The target is a single-stranded DNA-binding protein from Hydrogenophaga sp.

Target sequence: MNNVIVIQRHAHLAGAVKLEFVKGREGQLARAVLTAISNQYRGRGEEREERSIAIRWTLWGTQAEHAAEYLGKGSHVNLLGRVHNTQYQDSEGREVHGLEFTAEDIDYLDSKAKREARRARHSAHSAHNQARSKRQPAHA

Starting antibody Fv, numbered sequentially along each chain: VH: QVQLQQSDAELVKPGASVKISCKASGYTFPVIFIHWAKQKPEQGLEWIGYIVLQFGVTKYNEKFKGKATLTADKSSSTAYMQLNSLTSEDSAVYFCKRGIKSHWGQGTTLTVSS VL: DIQMTQSPASLSVSVGETVTITCRASENVNKNLAWYQQKQGKSPQLLVYAAKNLGDGVPSRFSGSGSGTQYSLKINSLQSEDFGSYYCQHYSSHPMTFGGGTRLEIK

Co-folded model of the target and the binder:
């Protein structure tokens, strides 16, 4: 059993799945990277606060292939996987320590429910995005 | 939407080769997998393999290695499947498809007449 | 290779009935499973992907379920246009094998 298991529920992809092929033991091996965003709400009604968690997931093999075939920006998924420490050198030769999340299981959620949930969030987000644009100078 | 248009039906003699095309049209996707499947009458579907148009990377069902060769022309968004050393066992309808969610091509009927 | 055992091979039912078709995989396919409908003389069309997700435009009377090695397609309140052949396919590994098919006929 892995010591650290990561579950990200009701996440949506931030962008396109980035697919590449690398050399593997049996020829080309697919590797995909996707970023999934999940939101957590605290409180009720107009006092509800939104807190976003973004995870960059790496997928391998056939999982990578069908993620690239099925998923795109806004796709609704549950993800389960593991995390590993990483250590690599940047372009200036410095050691960089980080975390790599590798997906083991992806639950593809209903596209009809996704479309209806997006439509509802789009209406709410149109009003919210106006307020958010004003209160997010920290992104600059 | 991507549409898949396959080449016309083929009638060929045993021992010959044939090349079936599958042209993808519509708006551009960053990555397009073209899968190929075989369907004989009274038999189910068999997955032959895929080719990725953008990368030229192929994967084959072991059963079809040596029988089928998948190629692609990226500039025309066309995938090709060549079938060699044809026998009556190769008589079937051959389909192309983009991934699992996409519609299938219309099918290409291959008849190998002894 | 992962073998897909689909049952039943054929089924004779009436409009309005509820139908369940099953696929068993010889190993875990981790919900990487699709269901297709094929009318005679036509290309297959997607019904379900990822075990439970309906394809675009697929009526809600269709539903998919399952995990591991056991998967099902259910058709509630069968309509006349639902008769035809049904196939499952796994895409967990290569080769991406199909089930043997189920022919759904009018009783």
């Amino acid at each position: 059993m892995n010591n650290v298991i990561v579950i990200q529920r009701h996440a949506h992809l931030a962008g396109a799945v980035k697919l590449e092929f690398v050399k593997g033991r049996e020829g080309q091996l697919a590797r995909a990277v996707l970023t999934a965003i999940s939101n957590q709400y605290r409180g009720r009604g107009e006092e509800r606060e939104e807190r976003s968690i973004a995870i960059r997931w790496t997928l391998w093999g056939t999982q990578a292939e069908h993620a690239a075939e099925y998923l795109g920006k806004g796709s609704h998924v549950n993800l389960l996987g593991r995390v590993h420490n990483t250590q690599y050198q940047d372009s200036e030769g410095r050691e960089v320590h980080g975390l790599e999340f590798t997906a083991e299981d992806i639950d593809y959620l209903d596209s009809k429910a996704k479309r209806e949930a997006r439509r509802a969030r789009h209406s709410a987000h149109s009003a919210h995005n106006q307020a958010r644009s004003k209160r997010q100078p920290a992104h600059a | 939407q991507v549409q898949l248009q396959q080449s016309d039906a083929e009638l060929v003699k045993p021992g010959a080769s044939v090349k079936i095309s599958c042209k993808a049209s519509g708006y551009t996707f960053p990555v397009i997998f073209i899968h190929w499947a075989k369907q004989k009458p009274e038999q189910g579907l068999e997955w032959i393999g895929y080719i990725v148009l953008q990368f030229g990377v192929t994967k084959y069902n072991e059963k079809f290695k040596g029988k089928a060769t998948l190629t692609a022309d990226k500039s025309s968004s066309t995938a090709y499947m060549q079938l060699n050393s044809l026998t009556s066992e190769d008589s079937a309808v051959y389909f192309c498809k983009r991934g699992i969610k996409s519609h299938w091509g219309q099918g290409t009927t291959l008849t190998v007449s002894s | 290779d992962i073998q897909m055992t689909q049952s039943p091979a054929s089924l004779s039912v009436s409009v309005g009935e509820t139908v369940t078709i099953t696929c068993r995989a010889s190993e875990n396919v981790n919900k990487n499973l699709a269901w297709y409908q094929q009318k005679q003389g036509k290309s297959p069309q997607l019904l379900v992907y990822a075990a439970k997700n309906l394809g675009d435009g697929v009526p809600s009377r269709f539903s998919g379920s399952g995990s591991g090695t056991q998967y099902s397609l259910k058709i509630n309140s069968l309509q006349s246009e639902d008769f035809g052949s049904y196939y499952c396919q796994h895409y967990s590994s290569h080769p991406m094998t199909f089930g043997g098919g189920t022919r759904l006929e009018i009783k």

All structures and outcomes below are computed predictions, untested by experiment.

## Step 1: Three acidic residues

With heavy-chain K59->E and light-chain N30->E and N53->D, the predicted interaction suffers relative to the reference, the best design so far and initially the starting Fv. Heavy-chain K59 hydrogen-bonds to the backbone of target Q28, whereas the light-chain pair makes little contact. The variant cannot be placed reliably, but glutamate cannot donate that bond, and added negative charge may suit this acidic surface poorly.

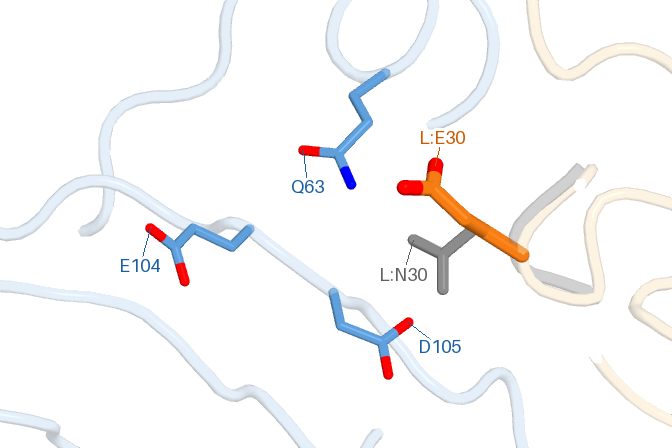
Light-chain N30->E overlaid on the reference pose near target Q63, E104 and D105, with the old side chain gray, the new one orange and target residues blue. The close-ups each come from a single predicted structure, whose polar contacts are dashed; a bond that most other predictions lack is treated as absent in the text.

## Step 2: Heavy-chain 33, light-chain 91 and 94

The variant with heavy-chain F33->I and light-chain Y91->D and H94->Y is expected to bind less tightly than the reference. F33 lies against target L19, F21, E65 and E69, Y91 rests on target H66 and Y70, and H94 hydrogen-bonds to target E65. With all three replaced and no dependable pose, the loss cannot be apportioned.

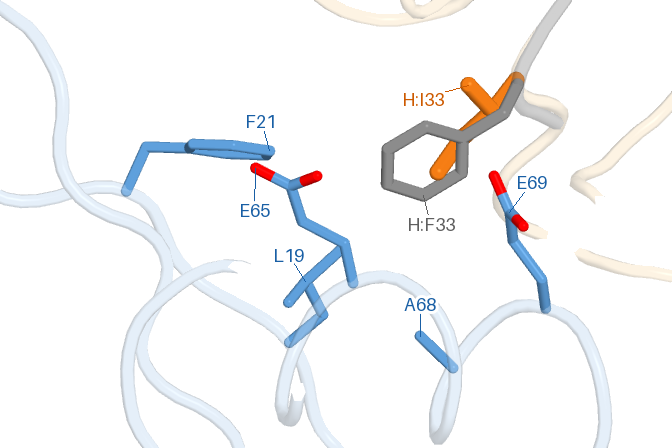
Heavy-chain F33->I overlaid on the reference pose, with target L19, F21, E65 and E69.

## Step 3: Heavy-chain 33 and 50

Heavy-chain F33->R and Y50->H leave the binder's predicted hold looser than that of the reference. Besides the ring of F33, they remove a tyrosine that touches and hydrogen-bonds to target E65. Arginine could in principle pair with the nearby glutamates, but no credible arrangement emerges.

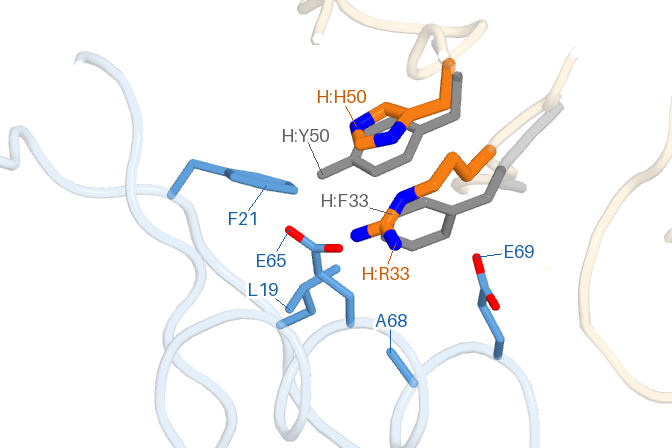
Heavy-chain F33->R and Y50->H overlaid on the reference pose, with target L19, F21, E65 and E69.

## Step 4: Heavy-chain 33 alone

The modelled interaction suffers with heavy-chain F33->N, and the binder's placement becomes uncertain. A small polar amide probably cannot replace a ring covering target L19, F21 and the aliphatic stems of E65 and E69.

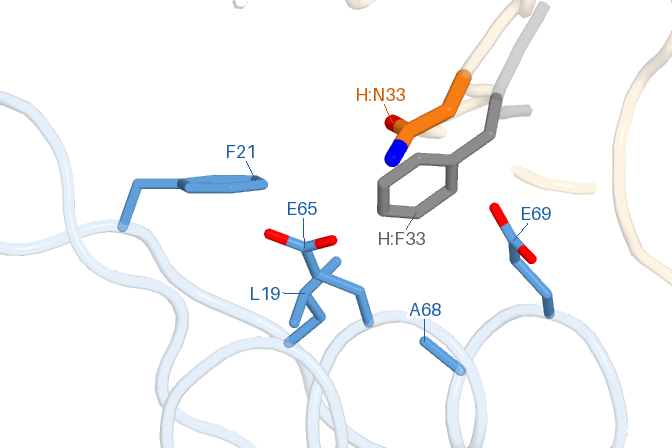
Heavy-chain F33->N overlaid on the reference pose, with target L19, F21, E65 and E69.

## Step 5: Heavy-chain 29 and light-chain 94

The variant carrying heavy-chain F29->S and light-chain H94->N is predicted to bind less tightly than the reference. F29 has no consistent target contact, while H94 hydrogen-bonds to target E65. No trustworthy pose results; asparagine may fall short of E65, or serine may unsettle CDR-H1.

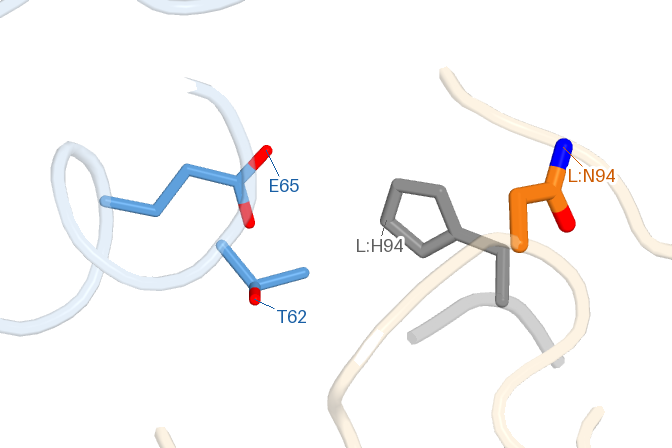
Light-chain H94->N, with target T62 and E65.

## Step 6: Light-chain 93

Light-chain S93->D loosens the computed hold on the target. The serine only grazes target T62 and the variant has no settled pose, so contacts explain little, although repulsion from the acidic surface is plausible.

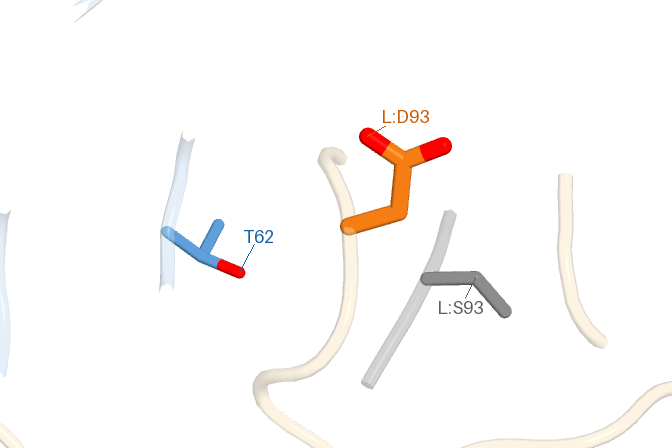
Light-chain S93->D, with target T62.

## Step 7: Light-chain 50 and 92

The predicted interaction benefits from light-chain A50->F and S92->A, and this variant becomes the reference. Position 50 still meets target Y108, and position 92 keeps its backbone hydrogen bond to target T62. The pose shifts, bringing light-chain Y49 against target Y70. A phenyl ring plausibly suits this aromatic patch better than a methyl group, though neither substitution is tested alone.

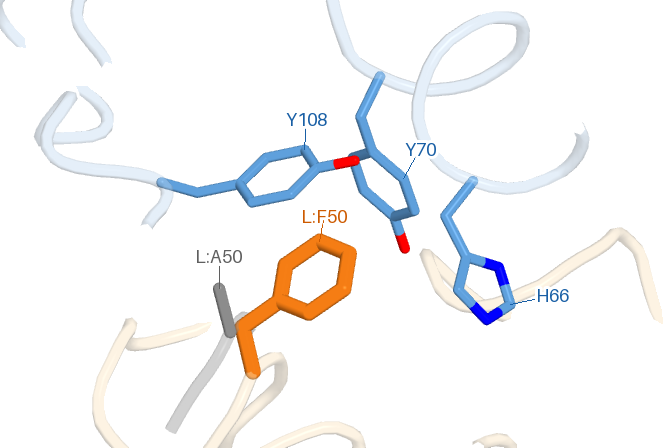
Light-chain A50->F, with target H66, Y70 and Y108.

## Step 8: Light-chain 30

The light-chain N30->Y variant is expected to bind less tightly than the reference. N30 now hydrogen-bonds to target D105, whereas the tyrosine variant cannot be positioned with confidence. The site may prefer a compact hydrogen-bond donor, which would also fit the glutamate result in step 1.

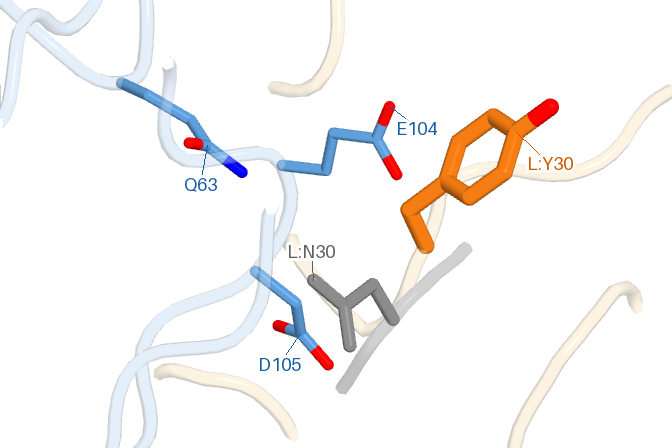
Light-chain N30->Y, with target Q63, E104 and D105.

## Step 9: Light-chain 92

Light-chain A92->K leaves the predicted hold tighter and is carried forward. Both residues hydrogen-bond to target T62 through the backbone, so direct contacts do not explain the gain. Longer-range attraction to the acidic surface is one possibility.

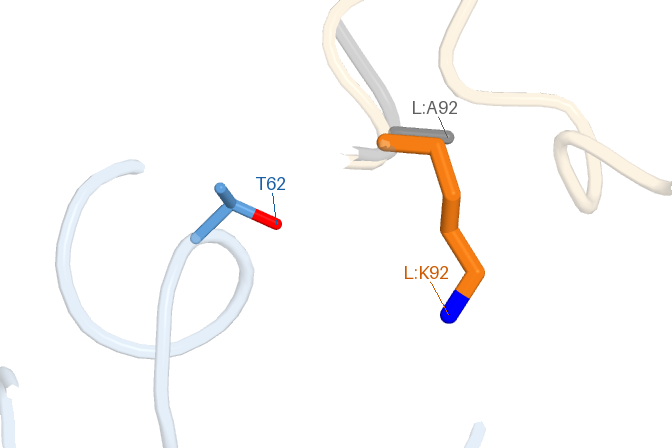
Light-chain A92->K, with target T62.

## Step 10: Light-chain 31

With light-chain K31->R, the modelled interaction suffers. Lysine scarcely reaches target D107, while arginine forms salt bridges with both D105 and D107. The pose shifts, letting light-chain N30 bond to D105 and F50 touch D107. However, heavy-chain G99 loses its backbone hydrogen bond to target E69, light-chain F50 leaves target H66, and light-chain D56 loses its salt bridge with target R115. These losses apparently outweigh the gains.

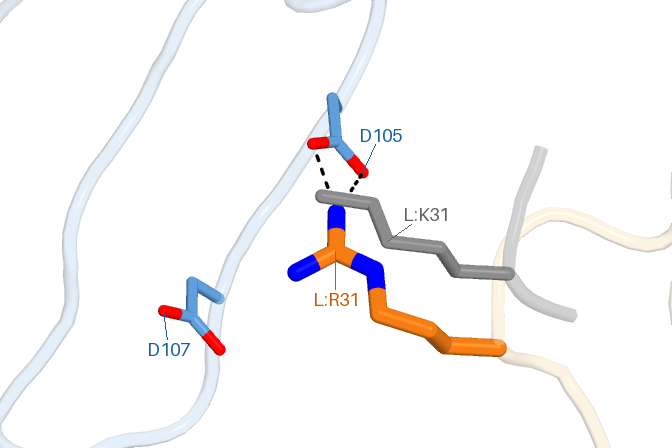
Light-chain K31->R, with target D105 and D107.

## Step 11: Heavy-chain 29 and 50, light-chain 56

The variant combining heavy-chain F29->W and Y50->R with light-chain D56->Y is predicted to bind less tightly than the reference. W29 merely brushes the target, R50 replaces tyrosine's packing and hydrogen bond at target E65 with a salt bridge, and Y56 trades the bridge to target R115 for contact with E116. Light-chain N30 gains its bond to target D105, but heavy-chain K59 and light-chain H94 lose theirs to target Q28 and E65, which may contribute to the decline.

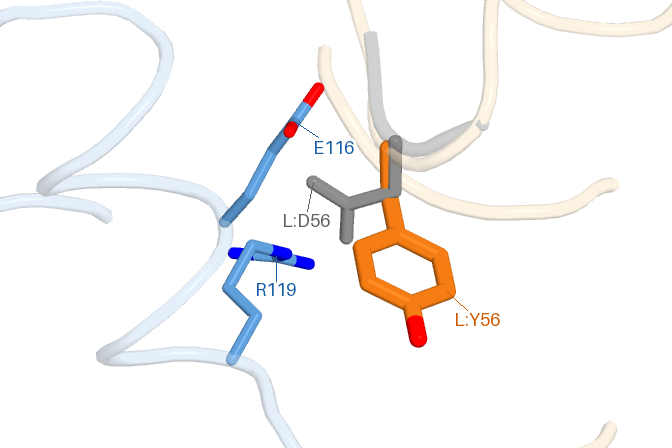
Light-chain D56->Y, with target E116 and R119 and the reference binder overlaid on the new pose.

## Step 12: Heavy-chain 33, light-chain 50 and 96

Heavy-chain F33->L with light-chain F50->Y and M96->I leaves the computed hold far looser. In the reference, light-chain F50 sits against target H66 and Y108, while M96 only skims T62, E65 and H66. These seemingly conservative substitutions yield no reliable pose. Losing the F33 ring is a likely contributor given step 4, but the others may share responsibility.

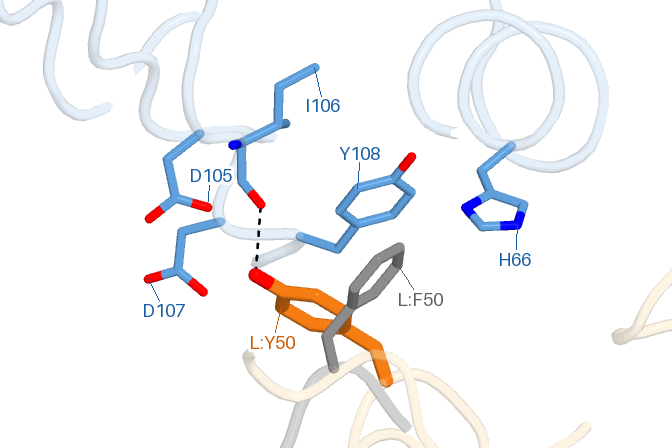
Light-chain F50->Y, with target H66, D107 and Y108.

## Step 13: Light-chain 31, 91 and 96

The predicted interaction benefits from light-chain K31->R, Y91->Q and M96->F, and all three enter the reference. R31 again bridges target D105 and D107, and light-chain N30 bonds to D105. Q91 keeps a backbone hydrogen bond to target H66 but gives up tyrosine's packing, while F96 lies against T62 and H66, which methionine hardly reaches. Because K31->R alone is unfavorable, the gain probably depends on the CDR-L3 changes, perhaps through a better-placed ring.

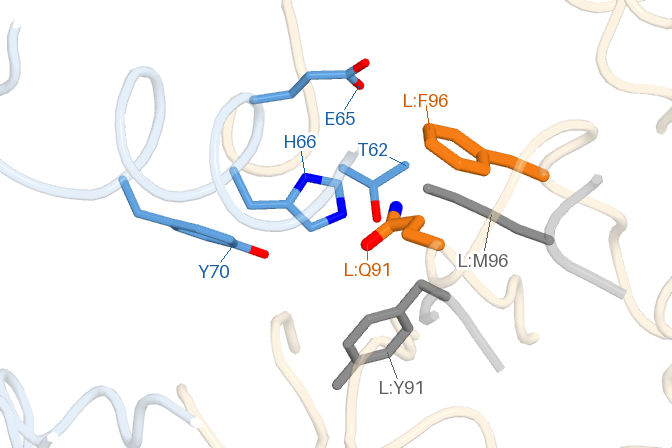
Light-chain M96->F and Y91->Q, with target T62, E65, H66 and Y70.

## Step 14: Heavy-chain 57

The heavy-chain V57->T variant is expected to bind about as well as the reference, which keeps valine. The similarly shaped threonine preserves contact with target F21 and Q28 and adds a hydrogen bond to Q28. That bond may only repay the cost of stripping water from the hydroxyl.

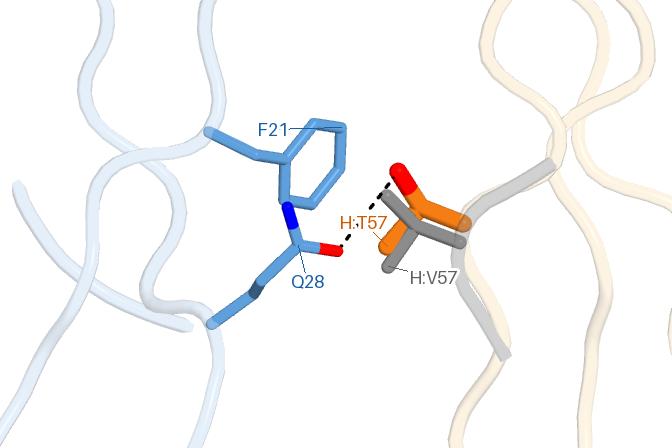
Heavy-chain V57->T, with target F21 and Q28.

## Step 15: Light-chain 49

Light-chain Y49->L tightens the predicted hold and is retained. Either residue at this framework position contacts target Y70, while heavy-chain I100 moves from Y70 to target E69. The smaller leucine may let neighboring side chains settle more favorably.

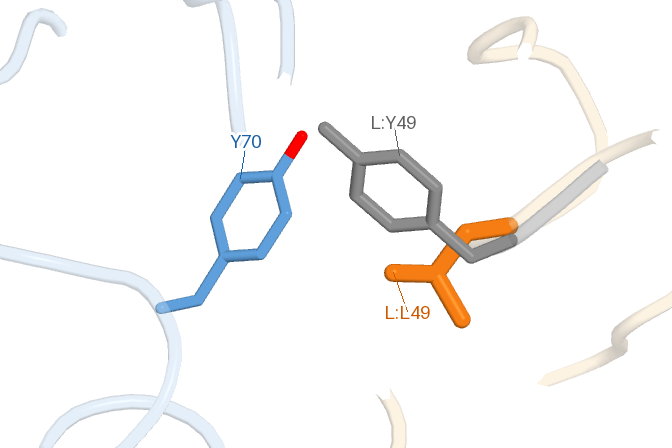
Light-chain Y49->L, with target Y70 and the reference binder overlaid on the new pose.

## The resulting design

The step 15 variant is the best overall and is predicted to bind far better than the start. It carries light-chain K31->R, Y49->L, A50->F, Y91->Q, S92->K and M96->F, with the heavy chain unchanged.

Final sequence: VH: QVQLQQSDAELVKPGASVKISCKASGYTFPVIFIHWAKQKPEQGLEWIGYIVLQFGVTKYNEKFKGKATLTADKSSSTAYMQLNSLTSEDSAVYFCKRGIKSHWGQGTTLTVSS VL: DIQMTQSPASLSVSVGETVTITCRASENVNRNLAWYQQKQGKSPQLLVLFAKNLGDGVPSRFSGSGSGTQYSLKINSLQSEDFGSYYCQHQKSHPFTFGGGTRLEIK

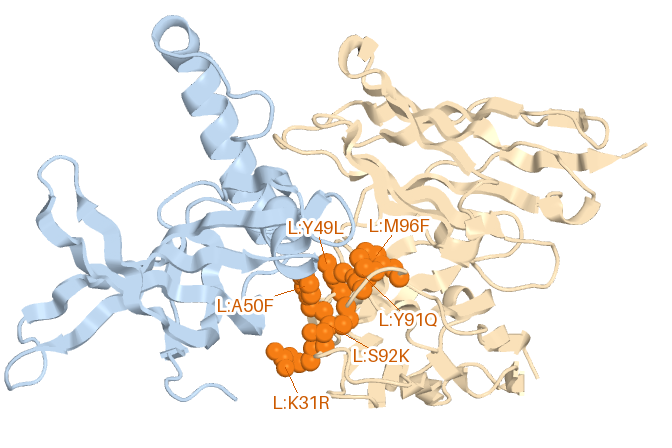
The final complex, with the target pale blue, the binder pale orange and side chains that differ from the start as orange spheres.

The predictions favor hydrophobic cover over two target patches. Around target L19 and F21, this means an aromatic heavy-chain F33 supported by V31, V52, F55 and V57. Across target T62, H66, Y70 and Y108, it means phenylalanines at light-chain 50 and 96, each introduced alongside other substitutions, and leucine at 49.

The favored polar contacts are hydrogen bonds from heavy-chain Y50 and light-chain H94 to target E65, from heavy-chain K59 to target Q28, and from light-chain N30 to target D105. Lysine is preferred at light-chain 92, whereas arginine at light-chain 31 is favored only together with the CDR-L3 changes. The predictions argue against replacing heavy-chain F33, placing a bulky ring at light-chain 30, adding acidic residues near this surface, or gaining salt bridges at the expense of established contacts.